A nanobody for an Ig-like domain repeat protein

The target is an Ig-like domain repeat protein from Nocardioides daphniae, possibly just one part of the full protein. The site is mostly strand, with a few loop residues, and has many charged side chains. The binder is a 120-residue nanobody. All binding outcomes here are predictions drawn from computed structures of the pair, and nothing is measured.

Target sequence: MVQFRFDIGRDGCGGVDGWYVDNVKVTTCLVAVDVEATHSPSPVEQGKPSKVTVKVSRDGTAGSTPTGEVRLTGPGGKGFGTKTVKNGKATFDLPKNLPLGSHTFTAAYLGEGQFAPAKDQVKVIVKAKAKAGSTTRASVAPKSLRPRQDFKVTVTVKSRAVKTVNGKVVLRVKGAKVGQGTLRNGKVVIKVTRNFKPGKYSLVAAYMGSAKVKASRTTVKFTVRKR

Starting nanobody: QVQLQESGGGLVQPGGSLRLSCAASGLFSSRADMSWYRQAPGKERELVATTKKRSSSTQYADSVKGRFTISRDNAKNTVSLQMNSLKPEDTAVYYCNLEDQRRDLFPEYWGQGTQVTVSS

Folding the sequences together gives this model.
């Protein structure tokens, strides 16, 4: 229960004696609160944990640390919980499955007692997972060809972090594509039927990568005989 | 009404540097945050860097972290983006953004954009 008393006195500016009291409204002068939300680690790798830390303090004046609760919401107003402010902080663990990109979250201090509600926004930045490296090896059979003779290129691709490497392999000679194939159990044999003029050649076997594995390549040599 | 004016864009060779600046004018709160976004042709606008006024806290997109630095001059109400070791993929229109706080609202304001082109 709150009681109010109206007192009249003279200020130092002089003036008119008398005072009218009419249409009294009772309002509260709340203490302004500063809310600051930060995201860490930023960016966060998709699938890894991260936090929003919300700091709550008095805005512009010294005094007691605000108490109460903070609510965190994400894009579209989706709720991510409510936490009690302890020592001017509330911490929210974010789910690991947020989509790639930048997401705007809102931290809302809900107010308590003398402390006014306040809000802040924070960017939650999610980056792609790092891909595993790979090593490509290739061999040509036969290495020395008769004119118009077909040959085979055996390509193997390994990765220390991924047991079964999938994806496309492209073969190039002097920049021109001469074959392609898809790895099966990290291996593909590609038949090349392109005719080449007599000479010495370098063939590039390029593994094009996958969602989980980086591209890599190697070069092998072959010779086309005049006869 | 808040107005944002970008400057400092231009043509630069790969490996070069540019410094973008954005001046904010009009009425906005002391809690307003400022950011840089960019949009390459045929792509969605993406966050590049952001700074929060009160904490000096900064965040960067992974693609620019370590190369770009956002800084803020509160006396002049400007935010700058120092862009080092520029790459062709940094080519885009760069936009200044201000997120204000009015009571329980977060109005956003955008500049007109400044073109950055990285090519040999």
């Amino acid at each position: 229960m709150v009681q109010f008393r109206f007192d009249i006195g003279r200020d130092g500016c002089g003036g008119v004696d008398g005072w009218y009291v009419d249409n009294v409204k009772v309002t509260t002068c709340l203490v302004a609160v500063d809310v600051e939300a930060t995201h860490s680690p930023s960016p966060v790798e998709q699938g890894k944990p991260s936090k929003v830390t919300v700091k709550v303090s008095r805005d512009g004046t010294a005094g007691s640390t605000p108490t109460g609760e903070v609510r965190l919401t994400g894009p579209g107003g989706k709720g991510f919980g409510t936490k009690t402010v302890k020592n001017g902080k509330a911490t929210f663990d974010l789910p690991k499955n947020l989509p790639l990109g930048s997401h705007t979250f809102t931290a809302a201090y809900l107010g308590e007692g003398q402390f006014a509600p306040a809000k802040d926004q924070v960017k939650v930045i999610v980056k792609a997972k790092a891909k595993a490296g790979s090593t490509t090896r290739a061999s040509v059979a036969p290495k020395s060809l008769r004119p118009r003779q077909d040959f085979k290129v055996t390509v193997t691709v390994k990765s220390r972090a991924v047991k079964t490497v999938n994806g496309k392999v492209v073969l190039r000679v002097k920049g021109a594509k001469v074959g392609q194939g898809t790895l099966r159990n990290g291996k593909v044999v590609i038949k090349v039927t392109r005719n080449f003029k007599p000479g010495k050649y370098s063939l590039v076997a390029a593994y094009m990568g996958s969602a989980k594995v980086k591209a890599s390549r190697t070069t092998v040599k072959f010779t086309v005989r005049k006869r | 009404q808040v107005q944002l004016q970008e400057s400092g864009g231009g043509l630069v060779q790969p490996g070069g540097s540019l410094r973008l600046s954005c001046a904010a004018s009009g009425l906005f709160s002391s809690r307003a945050d400022m950011s840089w976004y960019r949009q390459a042709p045929g792509k969605e606008r993406e966050l590049v860097a952001t700074t929060k006024k009160r904490s000096s806290s900064t965040q960067y997109a992974d693609s620019v972290k370590g190369r770009f630095t956002i800084s803020r001059d509160n006396a002049k109400n400007t935010v700058s983006l120092q862009m080092n070791s520029l790459k062709p993929e940094d080519t885009a229109v760069y936009y200044c953004n201000l997120e204000d706080q009015r009571r329980d609202l977060f109005p956003e304001y955008w500049g007109q954009g400044t073109q950055v082109t990285v090519s040999s």

Numbering runs sequentially along each chain, without an antibody scheme. Every substitution is in the binder, and each trial builds on the best design so far, called the parent.

At the start, the binder's CDR1 and CDR2 face the target's acidic D34, E36, D59 and D120, while CDR3 lies along target residues 119 to 123. In the framework, binder Y37 hydrogen-bonds to target K123, L47 rests against target S102, K123 and I125, and D62 pairs with target K127.

Is the R31->F/S57->T/E99->D/Q101->Y variant predicted to bind weaker than the parent, or stronger? Much weaker, most likely. In the parent, R31 of CDR1 forms salt bridges with target D34 and D59, and S57 of CDR2 grazes target E36 and T38. In CDR3, E99 pairs with target K123 and Q101 hydrogen-bonds to the target's K119 backbone. The variant has no reliable placement. Removing a positive charge beside two aspartates could be costly, but four simultaneous changes obscure the cause.

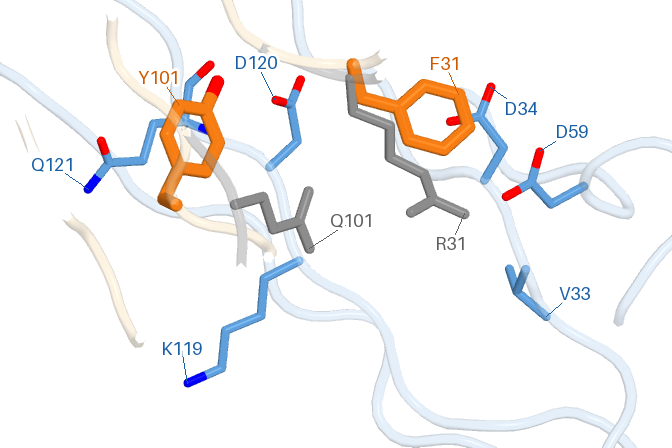
R31->F/Q101->Y laid onto the parent's pose near target D34, D59 and K119, with old side chains gray, new ones orange and target residues blue. Dashes in these pictures mark polar contacts in a single prediction; the text counts only contacts that most of the models share.

Quick check on D104->N: predicted gain, loss, or wash? A wash. The CDR3 aspartate only brushes target K119, and the amide similarly skims target P117, A118 and K119. Binder K65 also settles against target P43. The negative charge seems dispensable at so light a contact, and the starting design remains the parent.

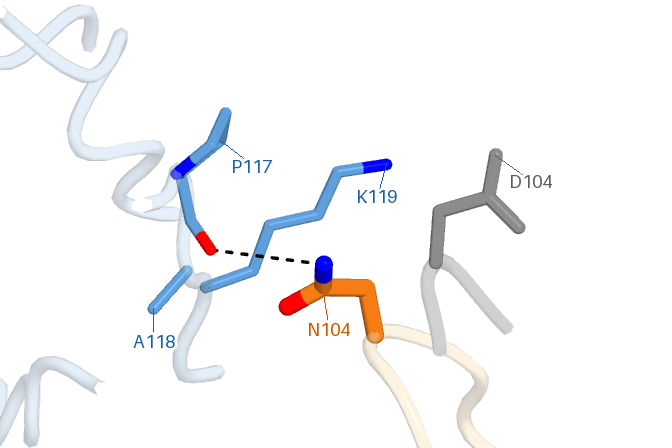
D104->N beside target P117, A118 and K119.

Is K52->Y a gain or a loss for predicted binding? Seemingly a large loss. This CDR2 lysine lies against target E36, forms a salt bridge with target D120 and hydrogen-bonds to the target's Q121 backbone. With tyrosine, no dependable complex emerges. A slender, positive side chain suits a spot between two acids, and a neutral ring probably cannot do the same job.

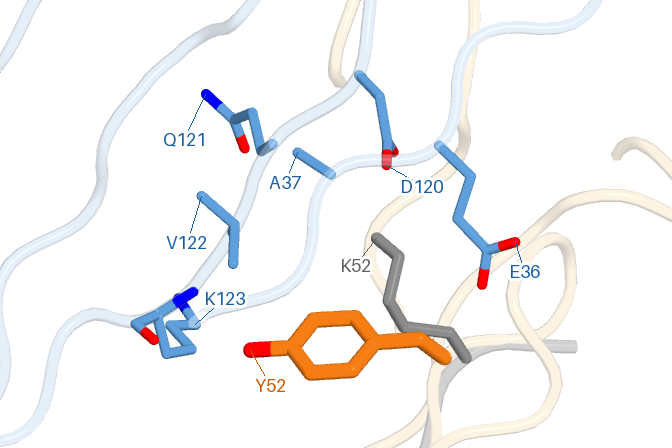
K52->Y laid onto the parent's pose near target E36, D120 and Q121.

Would R31->Y/R54->I be expected to bind weaker than the parent, or stronger? Far weaker. Binder R31 and CDR2's R54 both form salt bridges with target D34, and R31 also reaches target D59. Neither replacement is charged, and the variant's position on the target becomes uncertain. This acidic patch plausibly needs positive partners, though the two substitutions cannot be judged separately.

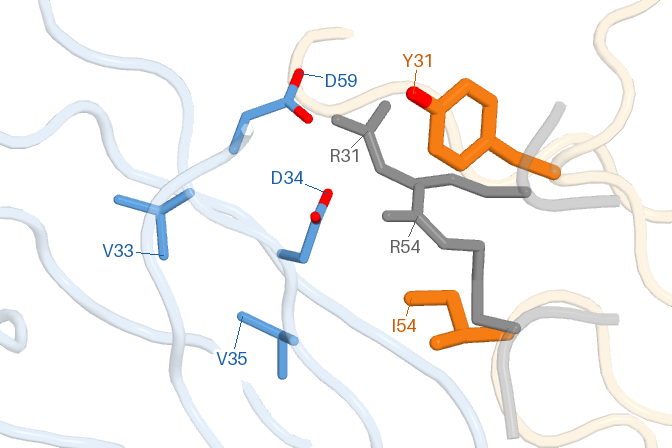
R31->Y/R54->I near target D34 and D59.

And S55->K/Q59->L: gain, loss, or wash? A large predicted loss. In CDR2, S55 hydrogen-bonds to target E36. Q59 bonds to target S42 and the K123 backbone while resting against target K123 and I125. The variant has no trustworthy pose. Leucine cannot make those side-chain hydrogen bonds, and lysine may be too long for the serine's place despite the nearby acid.

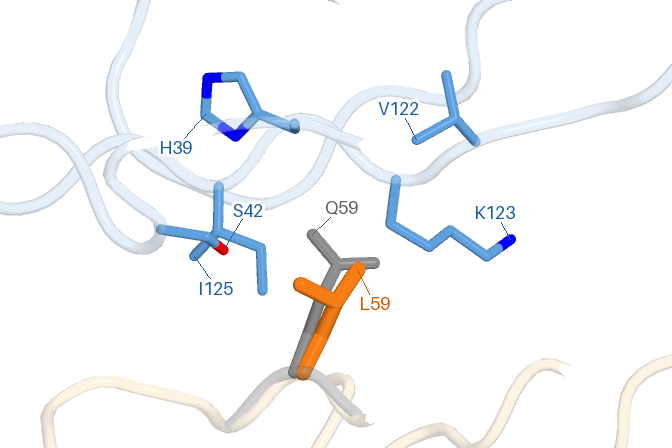
Q59->L laid onto the parent's pose near target S42, K123 and I125.

Does R54->K/S55->N look like a gain or a loss for predicted binding? Apparently a heavy loss. Binder R54 pairs with target D34 and S55 bonds to target E36. The replacements keep the charge and the polarity, yet no convincing binding arrangement appears. Exact reach and shape may matter at one or both positions.

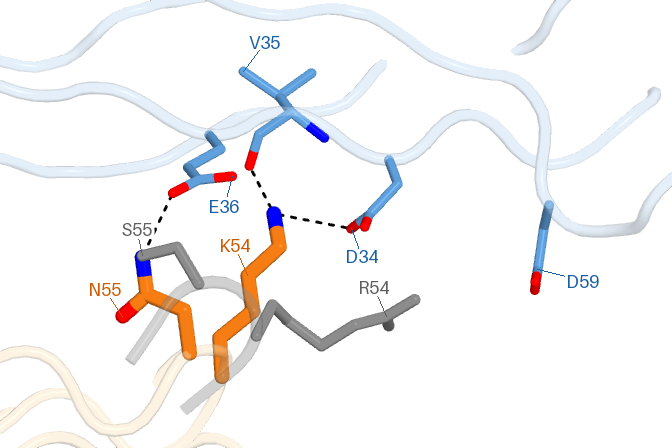
R54->K/S55->N near target D34 and E36.

Is D33->S/E99->T/D104->Q/F106->Y expected to bind weaker than the parent, or stronger? Much weaker, most likely. D33 of CDR1 sits near the like-charged target D120. In CDR3, E99 pairs with target K123, D104 grazes target K119, and F106 covers target T106 and K119 through Q121. The variant cannot be placed with confidence. Any relief of repulsion at position 33 appears outweighed, but no single culprit stands out.

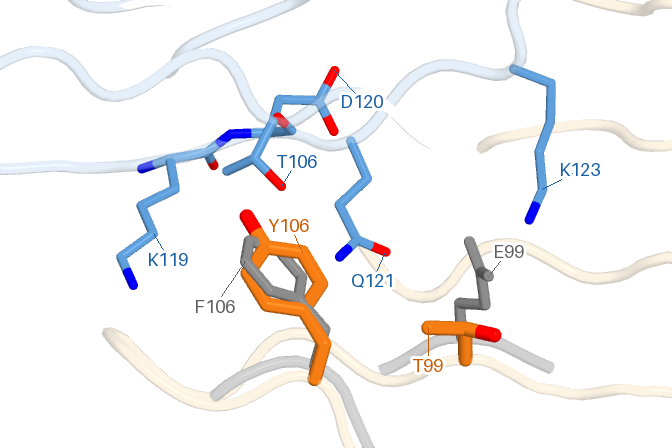
F106->Y/E99->T near target T106, K119, Q121 and K123.

What about S55->Y: gain, loss, or wash? A large loss is predicted. The serine's hydroxyl bonds to target E36, whereas the tyrosine variant finds no settled pose. Tyrosine also has a hydroxyl, but holds it far out on a bulky ring, which suggests that this position needs a small side chain.

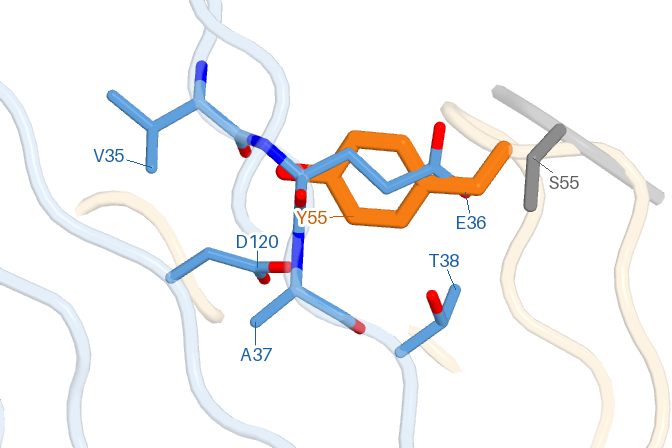
S55->Y laid onto the parent's pose near target E36, A37 and T38.

Is R31->K/Q101->K a gain or a loss for modeled binding? Seemingly a gain. Binder K31 keeps the salt bridge to target D59 and still touches target D34, though without pairing with it. K101 retains the glutamine's hydrogen bond to the target's K119 backbone, adds one to the V35 backbone, and forms salt bridges with target D34 and D120. Binder K65 meets target P43, while E99 loses its bridge to target K123.

An extra positive charge between two aspartates is a plausible explanation, although neither lysine is tested alone. This variant becomes the parent.

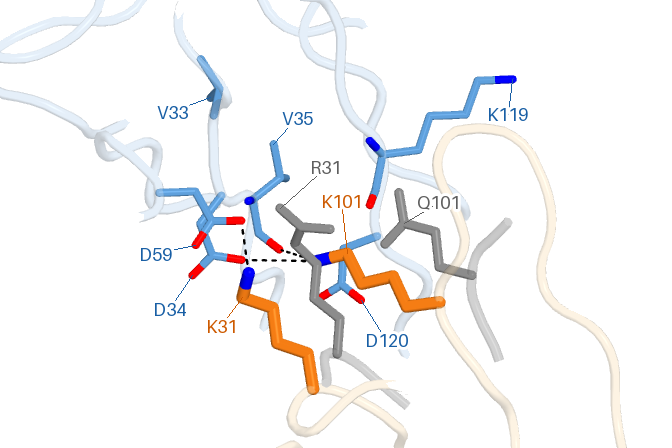
Q101->K/R31->K near target D34, V35, D59, K119 and D120.

Would D33->E/E99->D be predicted to bind weaker than this parent, or stronger? Far weaker. Binder D33 is close to target D120, and E99 now only brushes target Q121. Both charges are preserved, yet the variant has no reliable placement. A longer acid at 33 might press nearer to D120, but the contacts leave the cause unresolved.

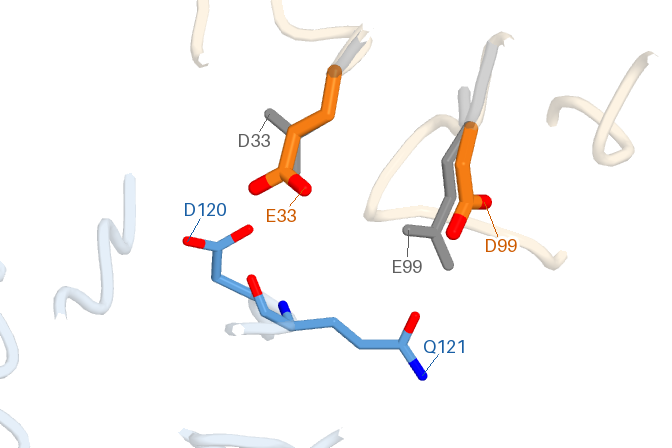
D33->E/E99->D laid onto the parent's pose near target D120 and Q121.

Quick check on R103->G: gain, loss, or wash? A wash, as computed. This CDR3 arginine makes only glancing contact with target K119, and glycine makes no lasting contact. The long side chain seems to contribute little, and the parent stays as it is.

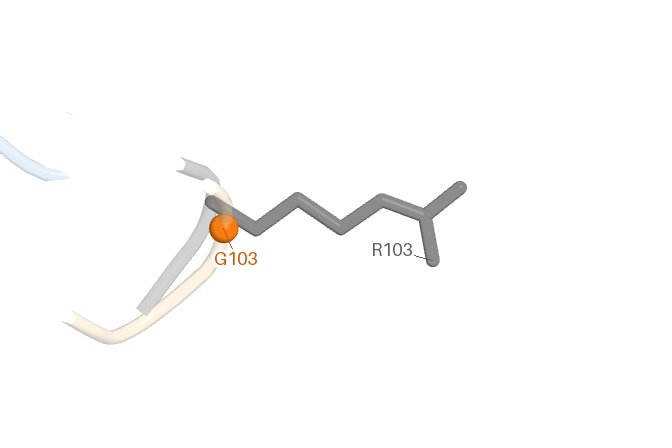
R103->G, with no target residue close enough to be drawn.

Does K53->S count as a gain or a loss for predicted binding? Apparently a gain. Neither lysine nor serine at this CDR2 position touches the target steadily, so the contacts do not explain it. An indirect effect on the loop carrying binder K52, R54 and S55 is conceivable. S53 is carried forward into the new parent.

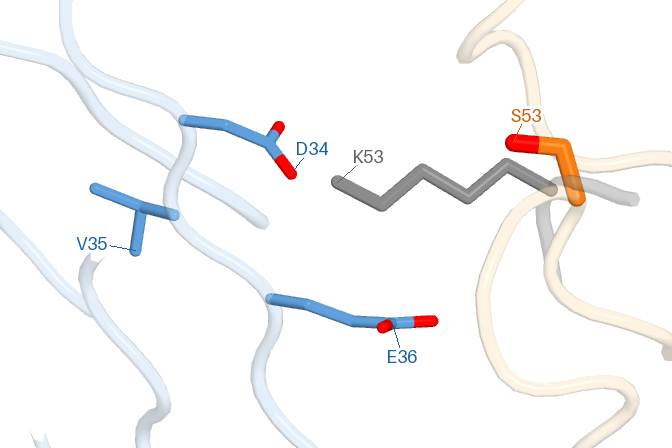
K53->S near target D34, V35 and E36.

Is S55->Y/S57->D/Q59->S/F106->L predicted to bind weaker than the parent, or stronger? Much weaker, most likely. Binder S55 holds target E36 through both side chain and backbone, S57 skims target T38, Q59 bonds to target S42 and the K123 backbone, and F106 lies over target K119 through Q121. The variant yields no dependable complex. S55->Y alone already carries a large predicted loss, so little can be concluded about the other three.

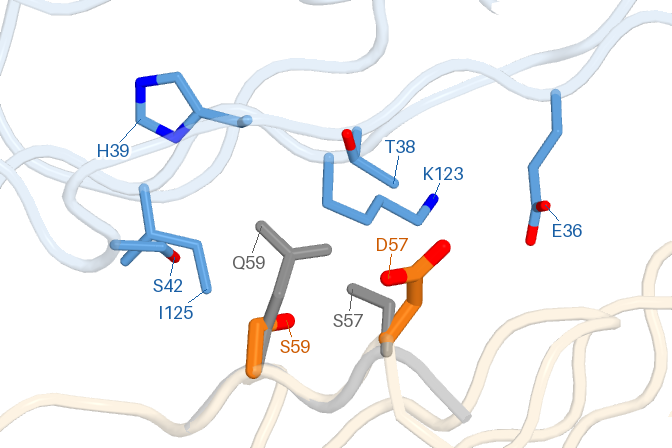
Q59->S/S57->D laid onto the parent's pose near target T38, S42 and K123.

And R103->D/F106->Y: gain, loss, or wash? A predicted loss. Binder position 103 gives up its faint contact with target K119. Y106 touches K119 and bonds to its backbone, but no longer covers target D120 and Q121 as phenylalanine does. Binder K101 loses its bridge to target D34, its bond to the V35 backbone and its close fit against D120.

New salt bridges link binder K31, R54 and E99 to target D34, E36 and K123, respectively. They apparently fail to make up for the disturbance around CDR3, which either substitution could cause.

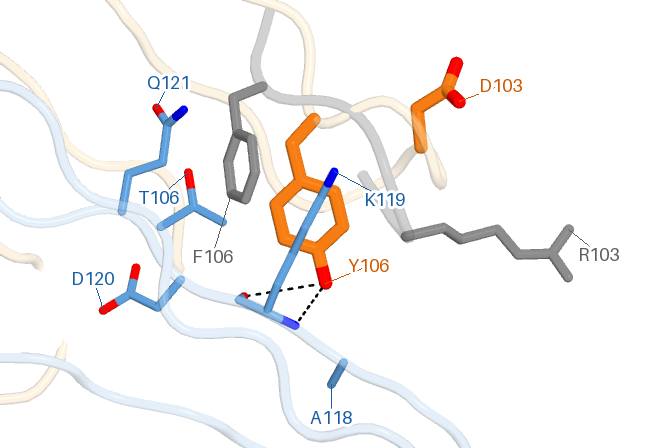
F106->Y/R103->D near target K119, D120 and Q121.

Is S55->F a gain or a loss for binding, going by the prediction? Seemingly a large loss. Phenylalanine keeps the backbone bond to target E36 and leans on the target's E36, K55 and S57, but lacks the serine's side-chain hydrogen bond. Binder S53 and R54 gain backbone-mediated bonds with the target. Farther off, binder L47 parts from target S102 and K123, and Q59 loses its snug contact with K123.

The ring seems to shift the binder, buying local contacts at the expense of distant ones. Every replacement tried at 55 is larger than serine, and all appear in variants with large predicted losses.

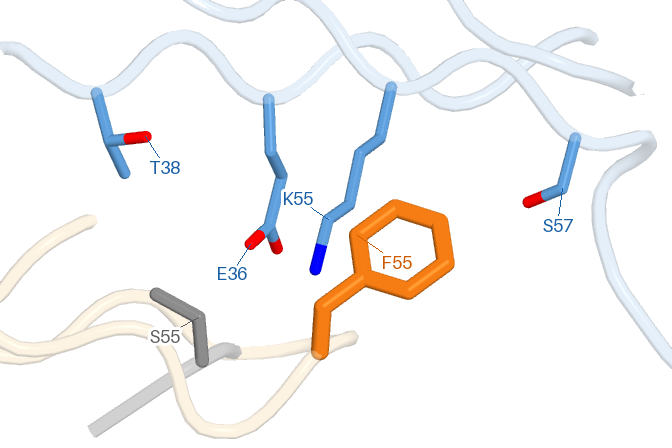
S55->F near the target's E36, T38, K55 and S57.

Would D100->E/R103->G/D104->N/F106->L be expected to bind weaker than the parent, or stronger? Stronger, most likely. All four lie in CDR3, where position 100 has no steady target contact before or after. Positions 103 and 104 previously only grazed target K119. Now G103 forms a backbone-to-backbone hydrogen bond with it, and N104 nestles against target P117 and K119. L106 keeps the phenylalanine's contacts with target K119 through Q121. Binder R54 adds a backbone bond to target E36, while K101 loses its salt bridge to target D120.

R103->G and D104->N are each a predicted wash alone on earlier parents, so the benefit may come from the combination letting the loop lie closer. All four pass into the new parent.

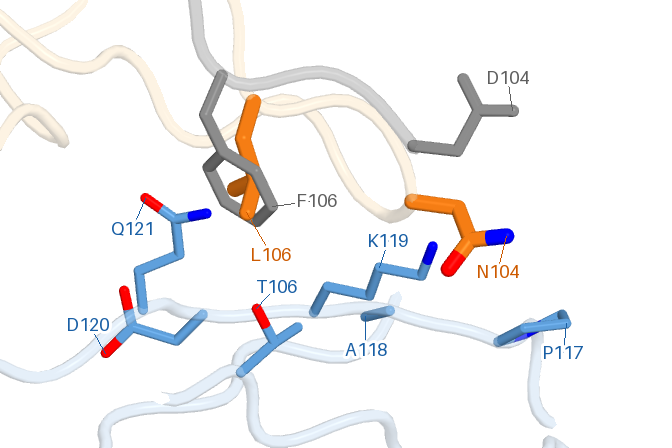
F106->L/D104->N near target P117, K119, D120 and Q121.

Quick check on S57->I: gain, loss, or wash? A wash is expected. Isoleucine sits against target T38, which the binder's serine only skims, but binder Q59 loses its close fit with target K123. The two effects may cancel, and serine stays.

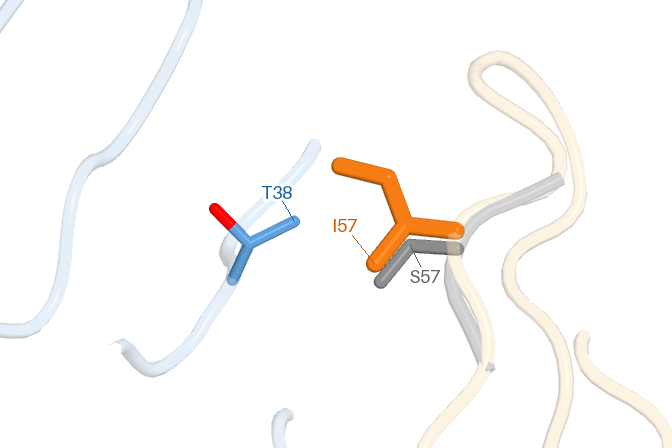
S57->I beside target T38.

The best design overall carries R31->K/K53->S/D100->E/Q101->K/R103->G/D104->N/F106->L. Its predicted binding is far better than the starting design's, and its interface is modeled with confidence.

Final nanobody: QVQLQESGGGLVQPGGSLRLSCAASGLFSSKADMSWYRQAPGKERELVATTKSRSSSTQYADSVKGRFTISRDNAKNTVSLQMNSLKPEDTAVYYCNLEEKRGNLLPEYWGQGTQVTVSS

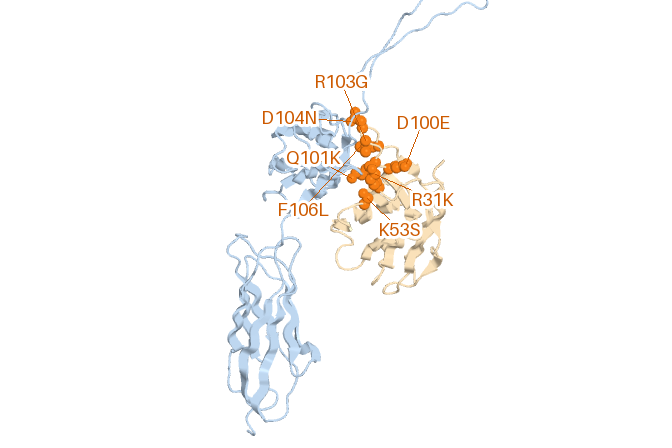
The whole final complex, with the target pale blue, the binder pale orange and side chains that differ from the start as orange spheres.

So what does this target want from a binder? The predictions favor positive side chains facing its acids: binder K31 at target D59, R54 and K101 at target D34, and K52 at target D120. They favor a small serine at 55 bonding to target E36, and serine over lysine at 53 for unclear reasons. The best design also keeps binder Q59 bonding to target S42 and K123, with framework Y37 and L47 around K123, though those two are never varied.

In CDR3, the predictions favor G103, N104 and a nonpolar L106 along target P117 through Q121, adopted together with E100. They argue most directly against tyrosine at binder position 52 and aromatic rings at 55. Variants that remove the positive charge at 31 or 54, replace Q59, alter D33 or E99, or put tyrosine at 106 also fare poorly, but only ever alongside other substitutions. Added contacts and conserved charges do not guarantee better predicted binding when the surrounding fit changes.